The target was the plasmid stabilization protein from Mesorhizobium.

Target sequence: MSYRVFFSRSAEEDFLSIIDFIAADNPARAFSFVDDLQRRVVELLAAFPKSGRSYGSFRYTVFGNYVVAYDIDETSKAVYVLLVSEGHRLWREVLDGRT

Starting nanobody binder (numbered sequentially along the chain): QVQLQESGGGLVQAGGSLRLSCAASGRTDELQTMGWFRQAPGKEREFVATILLTLGRTYYTDSVKGRFTISRDNAKNTVYLQMNSLKPDDTAVYYCAARLFVSAGYMLESSVDYWGQGTQVTVSS

Structure prediction before any mutation:
């Protein structure tokens, strides 16, 4: 049974920020890149949510240059994506401030 | 898994108004984006308007800006298209569309996850 994947308000804002960053140079690529990233995140986490590395009670996984941090609710079989960030940024501090 | 049902179409004189509704049912809590497309006879289906369900941001095709307003009622999973100052060129079948992901500005037809059945809007001169 696969998990349902949800994106927090902050994670949705993260995706829009990534779009804005890429669209400064290439609007069409910004849309296609972020759309592909979102689909790959859902595909992985719906099937293999426990494959991510631990960070406290959270998990994270990497898609290219991006870290996706999330929480698993085993009772509801749901995954909540809490953050999408470039991996070299201080994303752990950002995540801690959101939770 | 998600069903979309449009309503509110009909015949209206130029300069008039209509309000379209799209009710989403099923597993709607995963939806992030809803919007409207339209298809005039003999033409390609074209983007009209988008709303991001959680964030509330809206986007419109140029030909409807200032005349159409998209809004949402997340308590009922319903999206509205208020269409004012209607022109004969607005005559089309209007389709509700939904996505599991956020969209940047316009919504690409190929990226739509769920479609409604369509509602006819006819604007007479």
């Amino acid at each position: 049974m696969s998990y349902r994947v949800f994106f927090s308000r902050s994670a949705e804002e993260d995706f829009l920020s990534i779009i804005d960053f890429i669209a400064a140079d290439n609007p069409a690529r910004a849309f296609s890149f972020v759309d592909d990233l979102q689909r790959r995140v859902v595909e992985l986490l719906a099937a293999f949510p426990k494959s991510g590395r631990s960070y406290g009670s959270f998990r994270y996984t990497v898609f290219g240059n991006y870290v996706v941090a999330y929480d698993i609710d085993e009772t509801s079989k749901a995954v909540y994506v809490l953050l999408v960030s470039e991996g070299h940024r201080l994303w752990r501090e950002v995540l801690d401030g959101r939770t | 898994q998600v069903q979309l049902q449009e309503s509110g179409g009909g015949l209206v004189q130029a300069g008039g108004s209509l309000r379209l509704s799209c009710a989403a049912s099923g597993r709607t809590d995963e939806l992030q984006t809803m919007g409207w497309f339209r298809q005039a006879p003999g033409k390609e289906r074209e983007f009209v308007a988008t709303i991001l369900l959680t964030l509330g941001r809206t986007y419109y095709t140029d030909s409807v800006k200032g005349r159409f307003t998209i809004s949402r009622d997340n308590a009922k999973n319903t999206v509205y298209l208020q269409m004012n100052s209607l022109k004969p060129d607005d005559t089309a079948v209007y389709y509700c569309a939904a996505r599991l992901f956020v969209s940047a500005g316009y919504m690409l037809e190929s990226s739509v996850d769920y479609w409604g059945q369509g509602t006819q809007v006819t604007v007479s001169s």

All structures and binding effects described here were inferred by computation, not observed in experiments.

## Round 1

The predicted binding call for D29→E with S103→D was a large loss. In the starting design, the first template, D29 in CDR1 formed a salt bridge with target R4, and S103 in CDR3 only grazed target L16. The variant could not be placed reliably on the target. Lengthening the first side chain or charging the second may have been responsible.

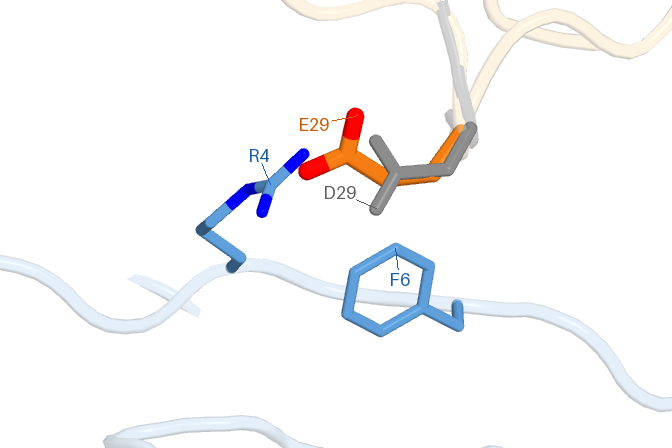
D29→E overlaid on the template's pose near target R4 and F6, with the old side chain gray, the new one orange and target residues blue. The close-ups each come from a single predicted structure, whose polar contacts are dashed; the text follows the consensus of the predictions, so the two can differ.

## Round 2

In the presence of L55→F, S103→R and D113→H, modelled binding appeared greatly diminished. The template's L55 in CDR2 lay against target R9, E12, E13 and L16, and its D113 in CDR3 paired with target R39. The swaps added bulk at 55 and 103 and removed that acid, but their effects could not be separated, and no dependable pose emerged.

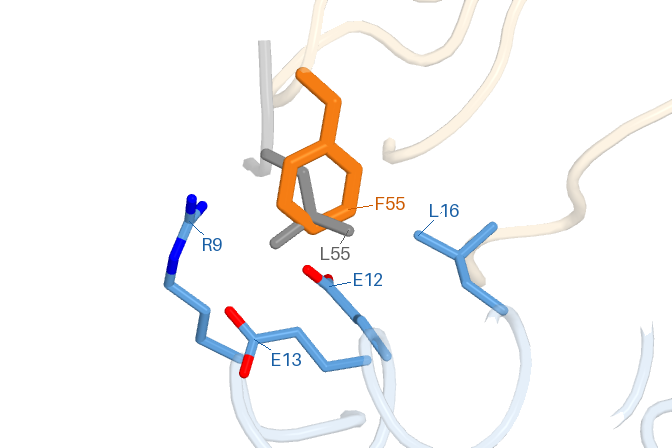
L55→F with target R9, E12, E13 and L16.

## Round 3

The D29→Q, R57→L form of the binder was predicted to grip the target less tightly. Glutamine lacks the charge that paired binder D29 with target R4, and leucine shortened a CDR2 side chain that had rested on target L16. Either could have mattered, as the variant's placement was uncertain.

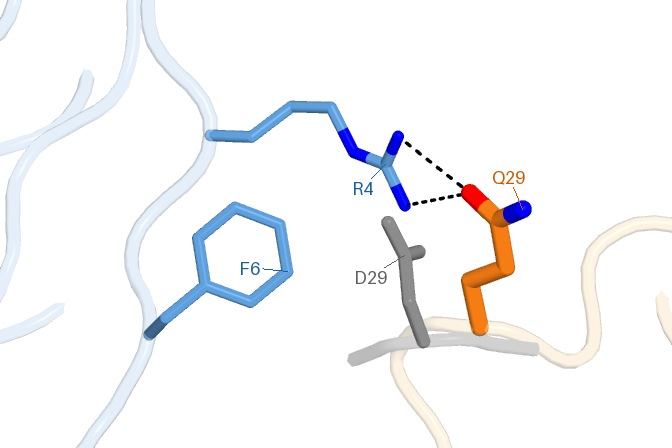
D29→Q with target R4 and F6.

## Round 4

Predicted binding with R99→G held about level, and the template was retained. In CDR3, R99 had formed a salt bridge with target D35 while sitting near the like-charged target R39. Glycine made no lasting contact, though binder F101 gained packing on target F7. The lost attraction may have been offset by this packing and by relief of the repulsion.

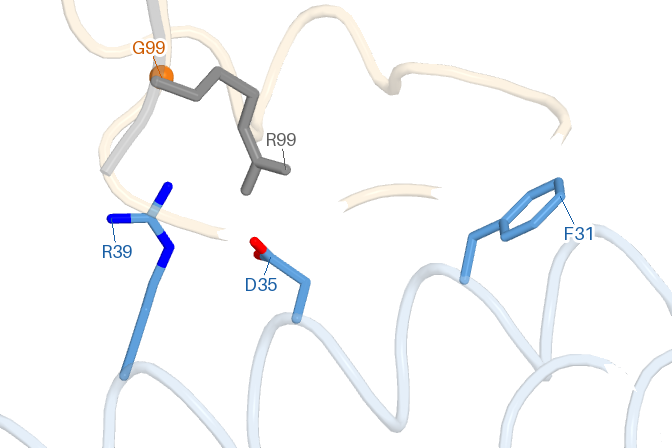
R99→G with target F31, D35 and R39.

## Round 5

For D29→R, E30→S and S103→K together, the computed call was a large loss. Both CDR1 acids had formed salt bridges with target R4, and binder E30 had also packed on target R4 and F6. Replacing them, one with a positive charge, plausibly disfavored this basic site, although the lysine at 103 may have contributed. No reliable complex was obtained.

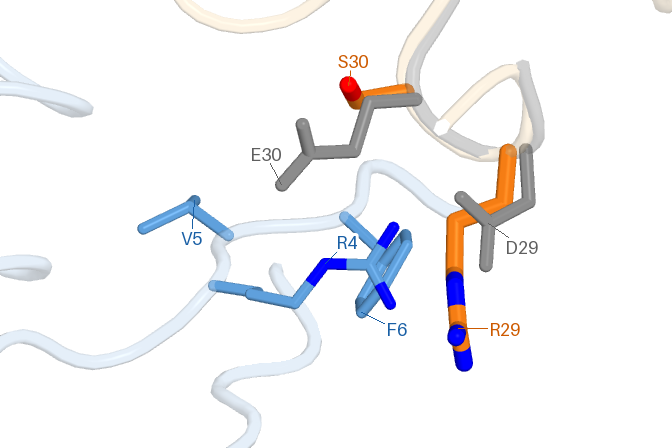
E30→S and D29→R overlaid on the template's pose near target R4, V5 and F6.

## Round 6

With L52→I present, predicted binding appeared diminished. L52 in CDR2 had packed against target L16, and the variant had no well-defined pose. Isoleucine is similarly hydrophobic but branches nearer the backbone, so the result suggested that shape mattered here.

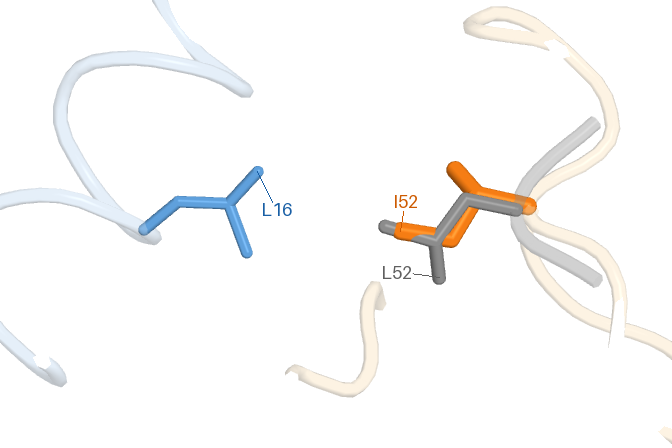
L52→I with target L16.

## Round 7

The T54→W form was expected to hold the target less tightly. T54 in CDR2 had packed on target R9 and made a backbone hydrogen bond to it. The variant's position was unresolved, but an indole ring may have been too large for this close, polar contact.

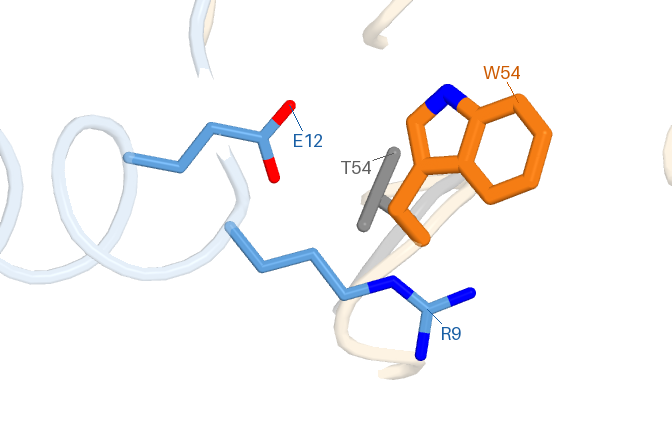
T54→W with target R9 and E12.

## Round 8

Modelled binding with L55→V and R99→K worsened sharply, and no trustworthy pose was found. Valine has less reach than the leucine that spanned target R9, E12, E13 and L16, while lysine kept the charge that had paired with target D35. Since removing the side chain at binder position 99 had been tolerated, valine was the likelier cause, though it was not tested alone.

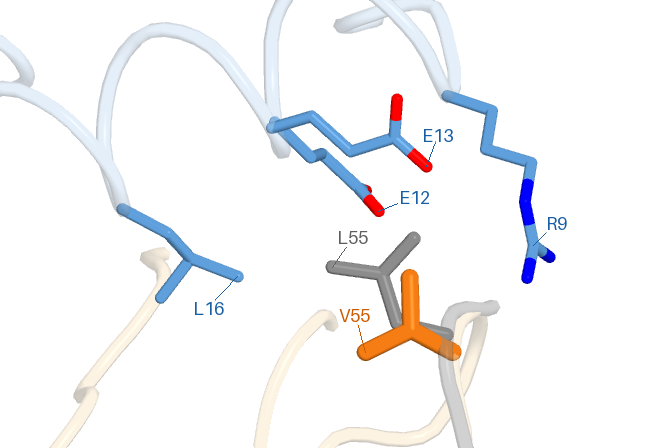
L55→V with target R9, E12, E13 and L16.

## Round 9

The predicted call for F101→Y with S111→D was a large loss. In the template's CDR3, F101 packed on target Q38, R39 and V42, and S111 made a backbone hydrogen bond to target R39. The variant could not be positioned with confidence. The new hydroxyl may have fitted poorly beside target V42, or the new acid may have been repelled by target D35.

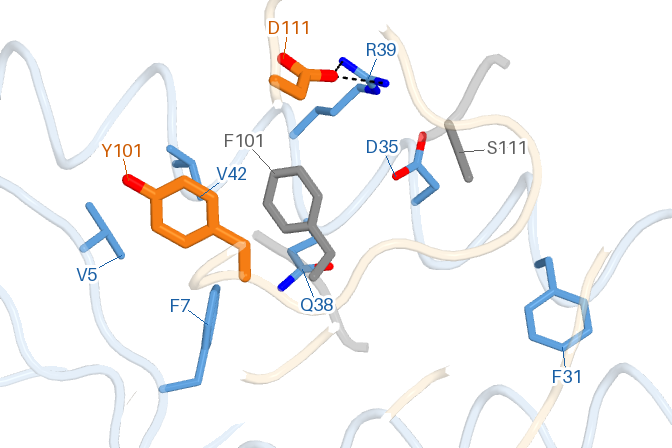
F101→Y and S111→D with target V5, F7, F31, D35, Q38, R39 and V42.

## Round 10

In the presence of R27→K, T54→I and R57→A, computed binding appeared much diminished. R27 in CDR1 had packed on target R4 despite their like charges, binder T54 had met target R9, and binder R57 had rested on target L16. Alanine probably could not reach that leucine, but without a credible pose the loss could not be traced to one swap.

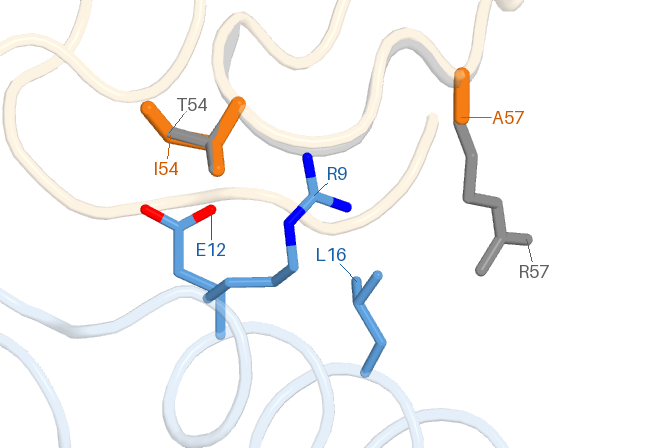
T54→I and R57→A overlaid on the template's pose near target R9, E12 and L16.

## Round 11

The E30→Y form was predicted to grip the target less tightly. The binder's glutamate had lain against target R4 and F6 and formed a salt bridge with the arginine. The variant's placement was unreliable, leaving the cause open, although a bulky ring may have been hard to accommodate against this target strand.

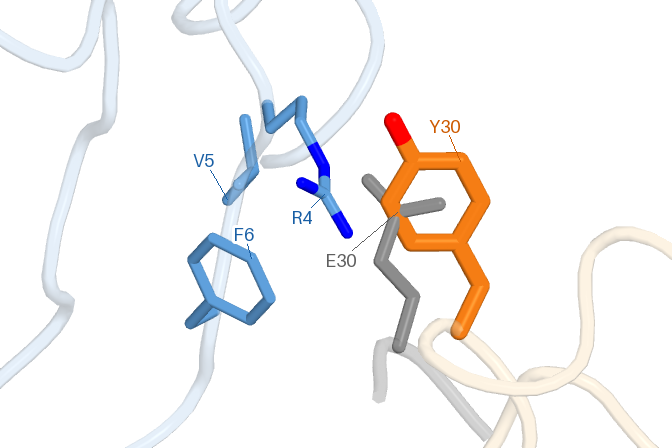
E30→Y with target R4, V5 and F6.

## Round 12

Expected binding with S103→Q and S111→L worsened considerably. Both swaps enlarged CDR3 serines, one bordering target L16 and the other near target R39, and no convincing pose resulted. Every variant with a larger residue at binder position 103 had fared badly, which hinted at limited room, but each had also carried other swaps.

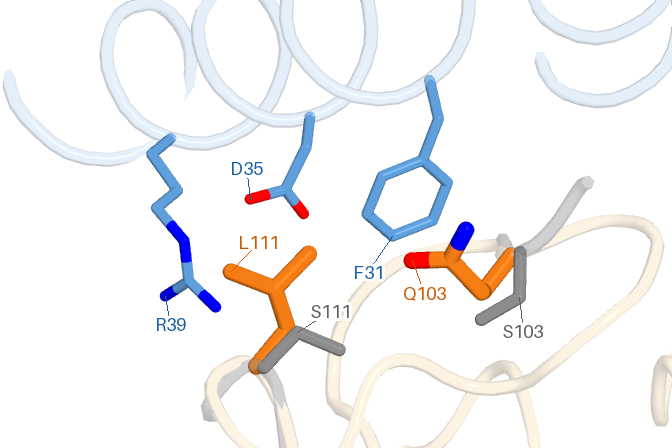
S111→L and S103→Q overlaid on the template's pose near target F31, D35 and R39.

## Round 13

The predicted call for Y106→P was a gain, and the variant became the template. Neither residue at this CDR3 position made persistent contact with the target, although binder T54 gained packing on target E12. The contacts offered little explanation. Proline restricts the backbone and may have steadied the loop in a favorable shape.

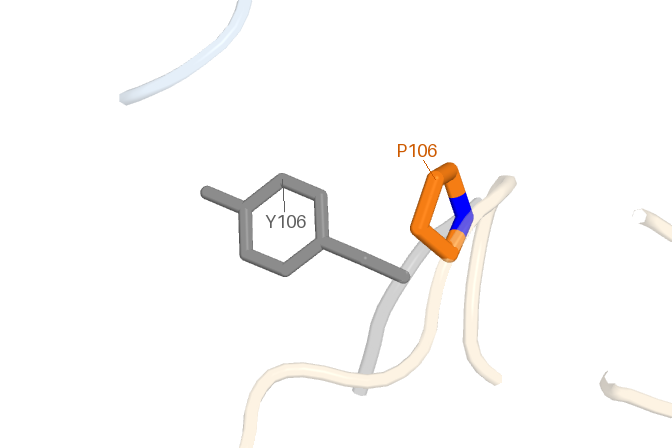
Y106→P, with no target residue near enough to be drawn.

## Round 14

In the presence of Q32→Y and T54→N, modelled binding appeared greatly enhanced, and both were carried into the template. In CDR1, Q32 had only brushed target F7, E12 and Q38, whereas tyrosine packed on F7 and E12 and hydrogen-bonded to the F7 backbone. Asparagine at binder position 54 stopped packing on target R9 but kept the backbone hydrogen bond to it. It also kept the packing on target E12 and added a hydrogen bond there. Binder R27 gained packing on target R4. Both new side chains plausibly helped by combining close fit with hydrogen bonding, but their shares were not isolated.

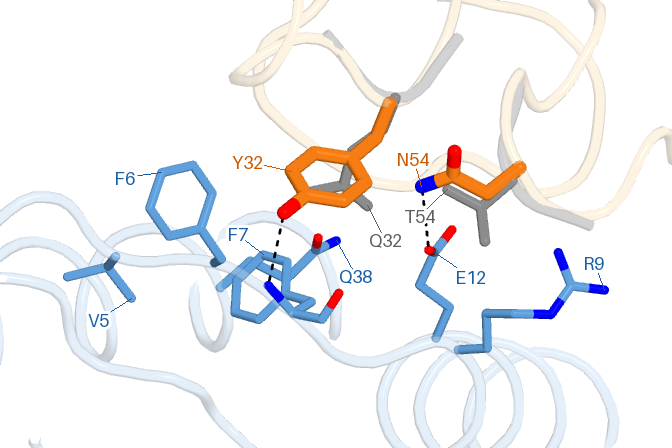
Q32→Y and T54→N with target V5, F6, F7, R9, E12 and Q38.

## Round 15

The E30→G, L55→I, S111→W form was predicted to grip the target more tightly, and it became the template. Binder S111 by then scarcely reached target R39, whereas tryptophan lay across target F31, S32 and D35. Glycine gave up the salt bridge and packing with target R4. Isoleucine kept target E12 and L16 but no longer packed on R9 or E13. Elsewhere, binder V102 gained packing on target F15, and binder N54 lost its backbone hydrogen bond to target R9. The broad tryptophan contact may have outweighed these losses, although no swap was tested alone.

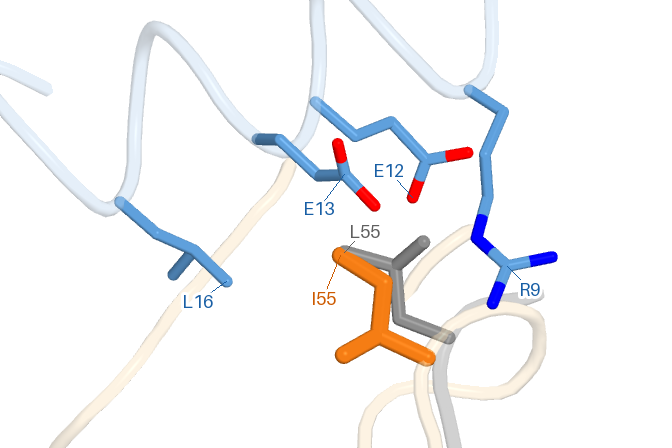
L55→I with target R9, E12, E13 and L16.

## Round 16

Computed binding with Y32→R worsened sharply. Arginine formed a salt bridge with target E12, and binder N54 recovered its backbone hydrogen bond to target R9. However, the tyrosine's packing on target F7 and E12 and its hydrogen bond to the F7 backbone were lost. This single swap suggested that a fitted, hydrogen-bonding ring was worth more here than a charge pair.

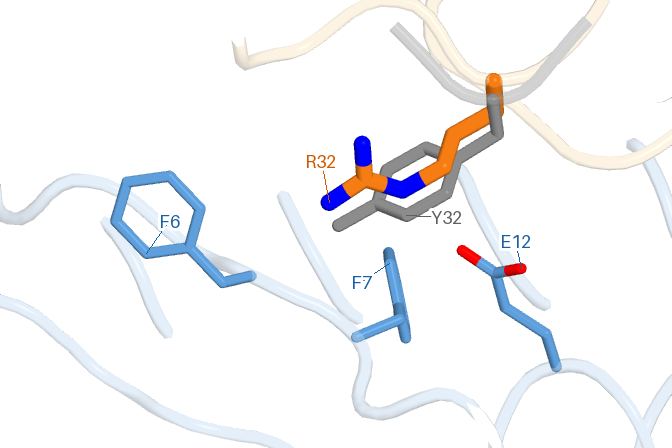
Y32→R with target F6, F7 and E12.

## Round 17

For Y32→D, R99→G and P106→Y together, the predicted call was a large loss, with no dependable pose. The swaps removed the ring that met target F7 and E12, the arginine paired with target D35, and the proline, which in this template packed on target F31. An acid near target E12 and the reversal of the favorable proline swap were both plausible causes.

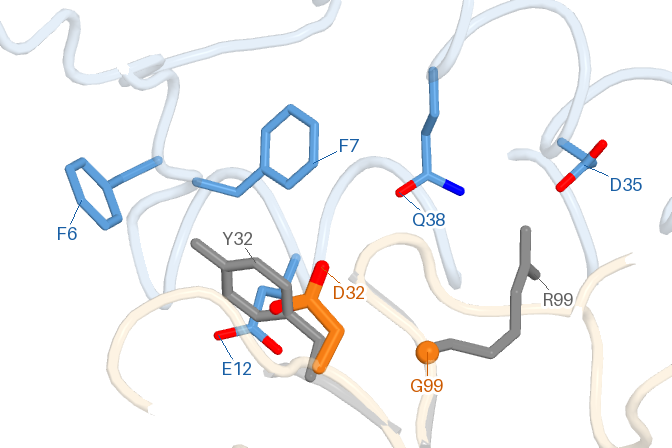
Y32→D and R99→G overlaid on the template's pose near target F6, F7, E12, D35 and Q38.

## Final design and target preferences

The best design was the round 15 template, carrying E30→G, Q32→Y, T54→N, L55→I, Y106→P and S111→W. Its interface was modelled with confidence, and it was predicted to bind far better than the starting design.

Final sequence: QVQLQESGGGLVQAGGSLRLSCAASGRTDGLYTMGWFRQAPGKEREFVATILLNIGRTYYTDSVKGRFTISRDNAKNTVYLQMNSLKPDDTAVYYCAARLFVSAGPMLESWVDYWGQGTQVTVSS

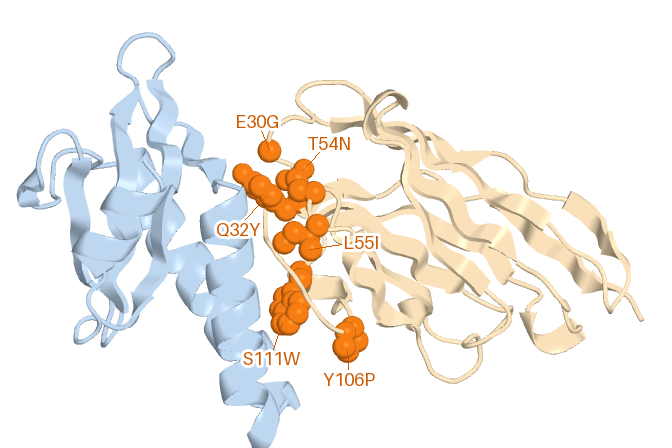
The whole final complex, with the target pale blue, the binder pale orange and side chains differing from the start shown as orange spheres.

The predictions favored close packing supported by well-placed hydrogen bonds. The clearest preference was for tyrosine at binder position 32, against target F7 and E12. On the target helix bearing E12, F15, L16 and I19, the favored design presented a small hydrogen-bonding N54 and aliphatic L52, I55, V102 and A104, with R57 resting on target L16 and pairing with target D20. On the helical stretch from target F31 to V42, it placed aromatic F101 and W111 and a backbone hydrogen bond from V102 to target Q38. Proline was preferred to tyrosine at binder position 106.

Salt bridges appeared less decisive. Binder D29 remained paired with target R4, but those from binder E30 and D113 were absent at the end, and the one from binder R99 was dispensable in the starting design. Single swaps argued against tyrosine at binder position 30, arginine at 32, isoleucine at 52 and tryptophan at 54. More tentatively, since the evidence came from combined swaps, the predictions disfavored replacing binder D29, R57 or F101, or enlarging S103.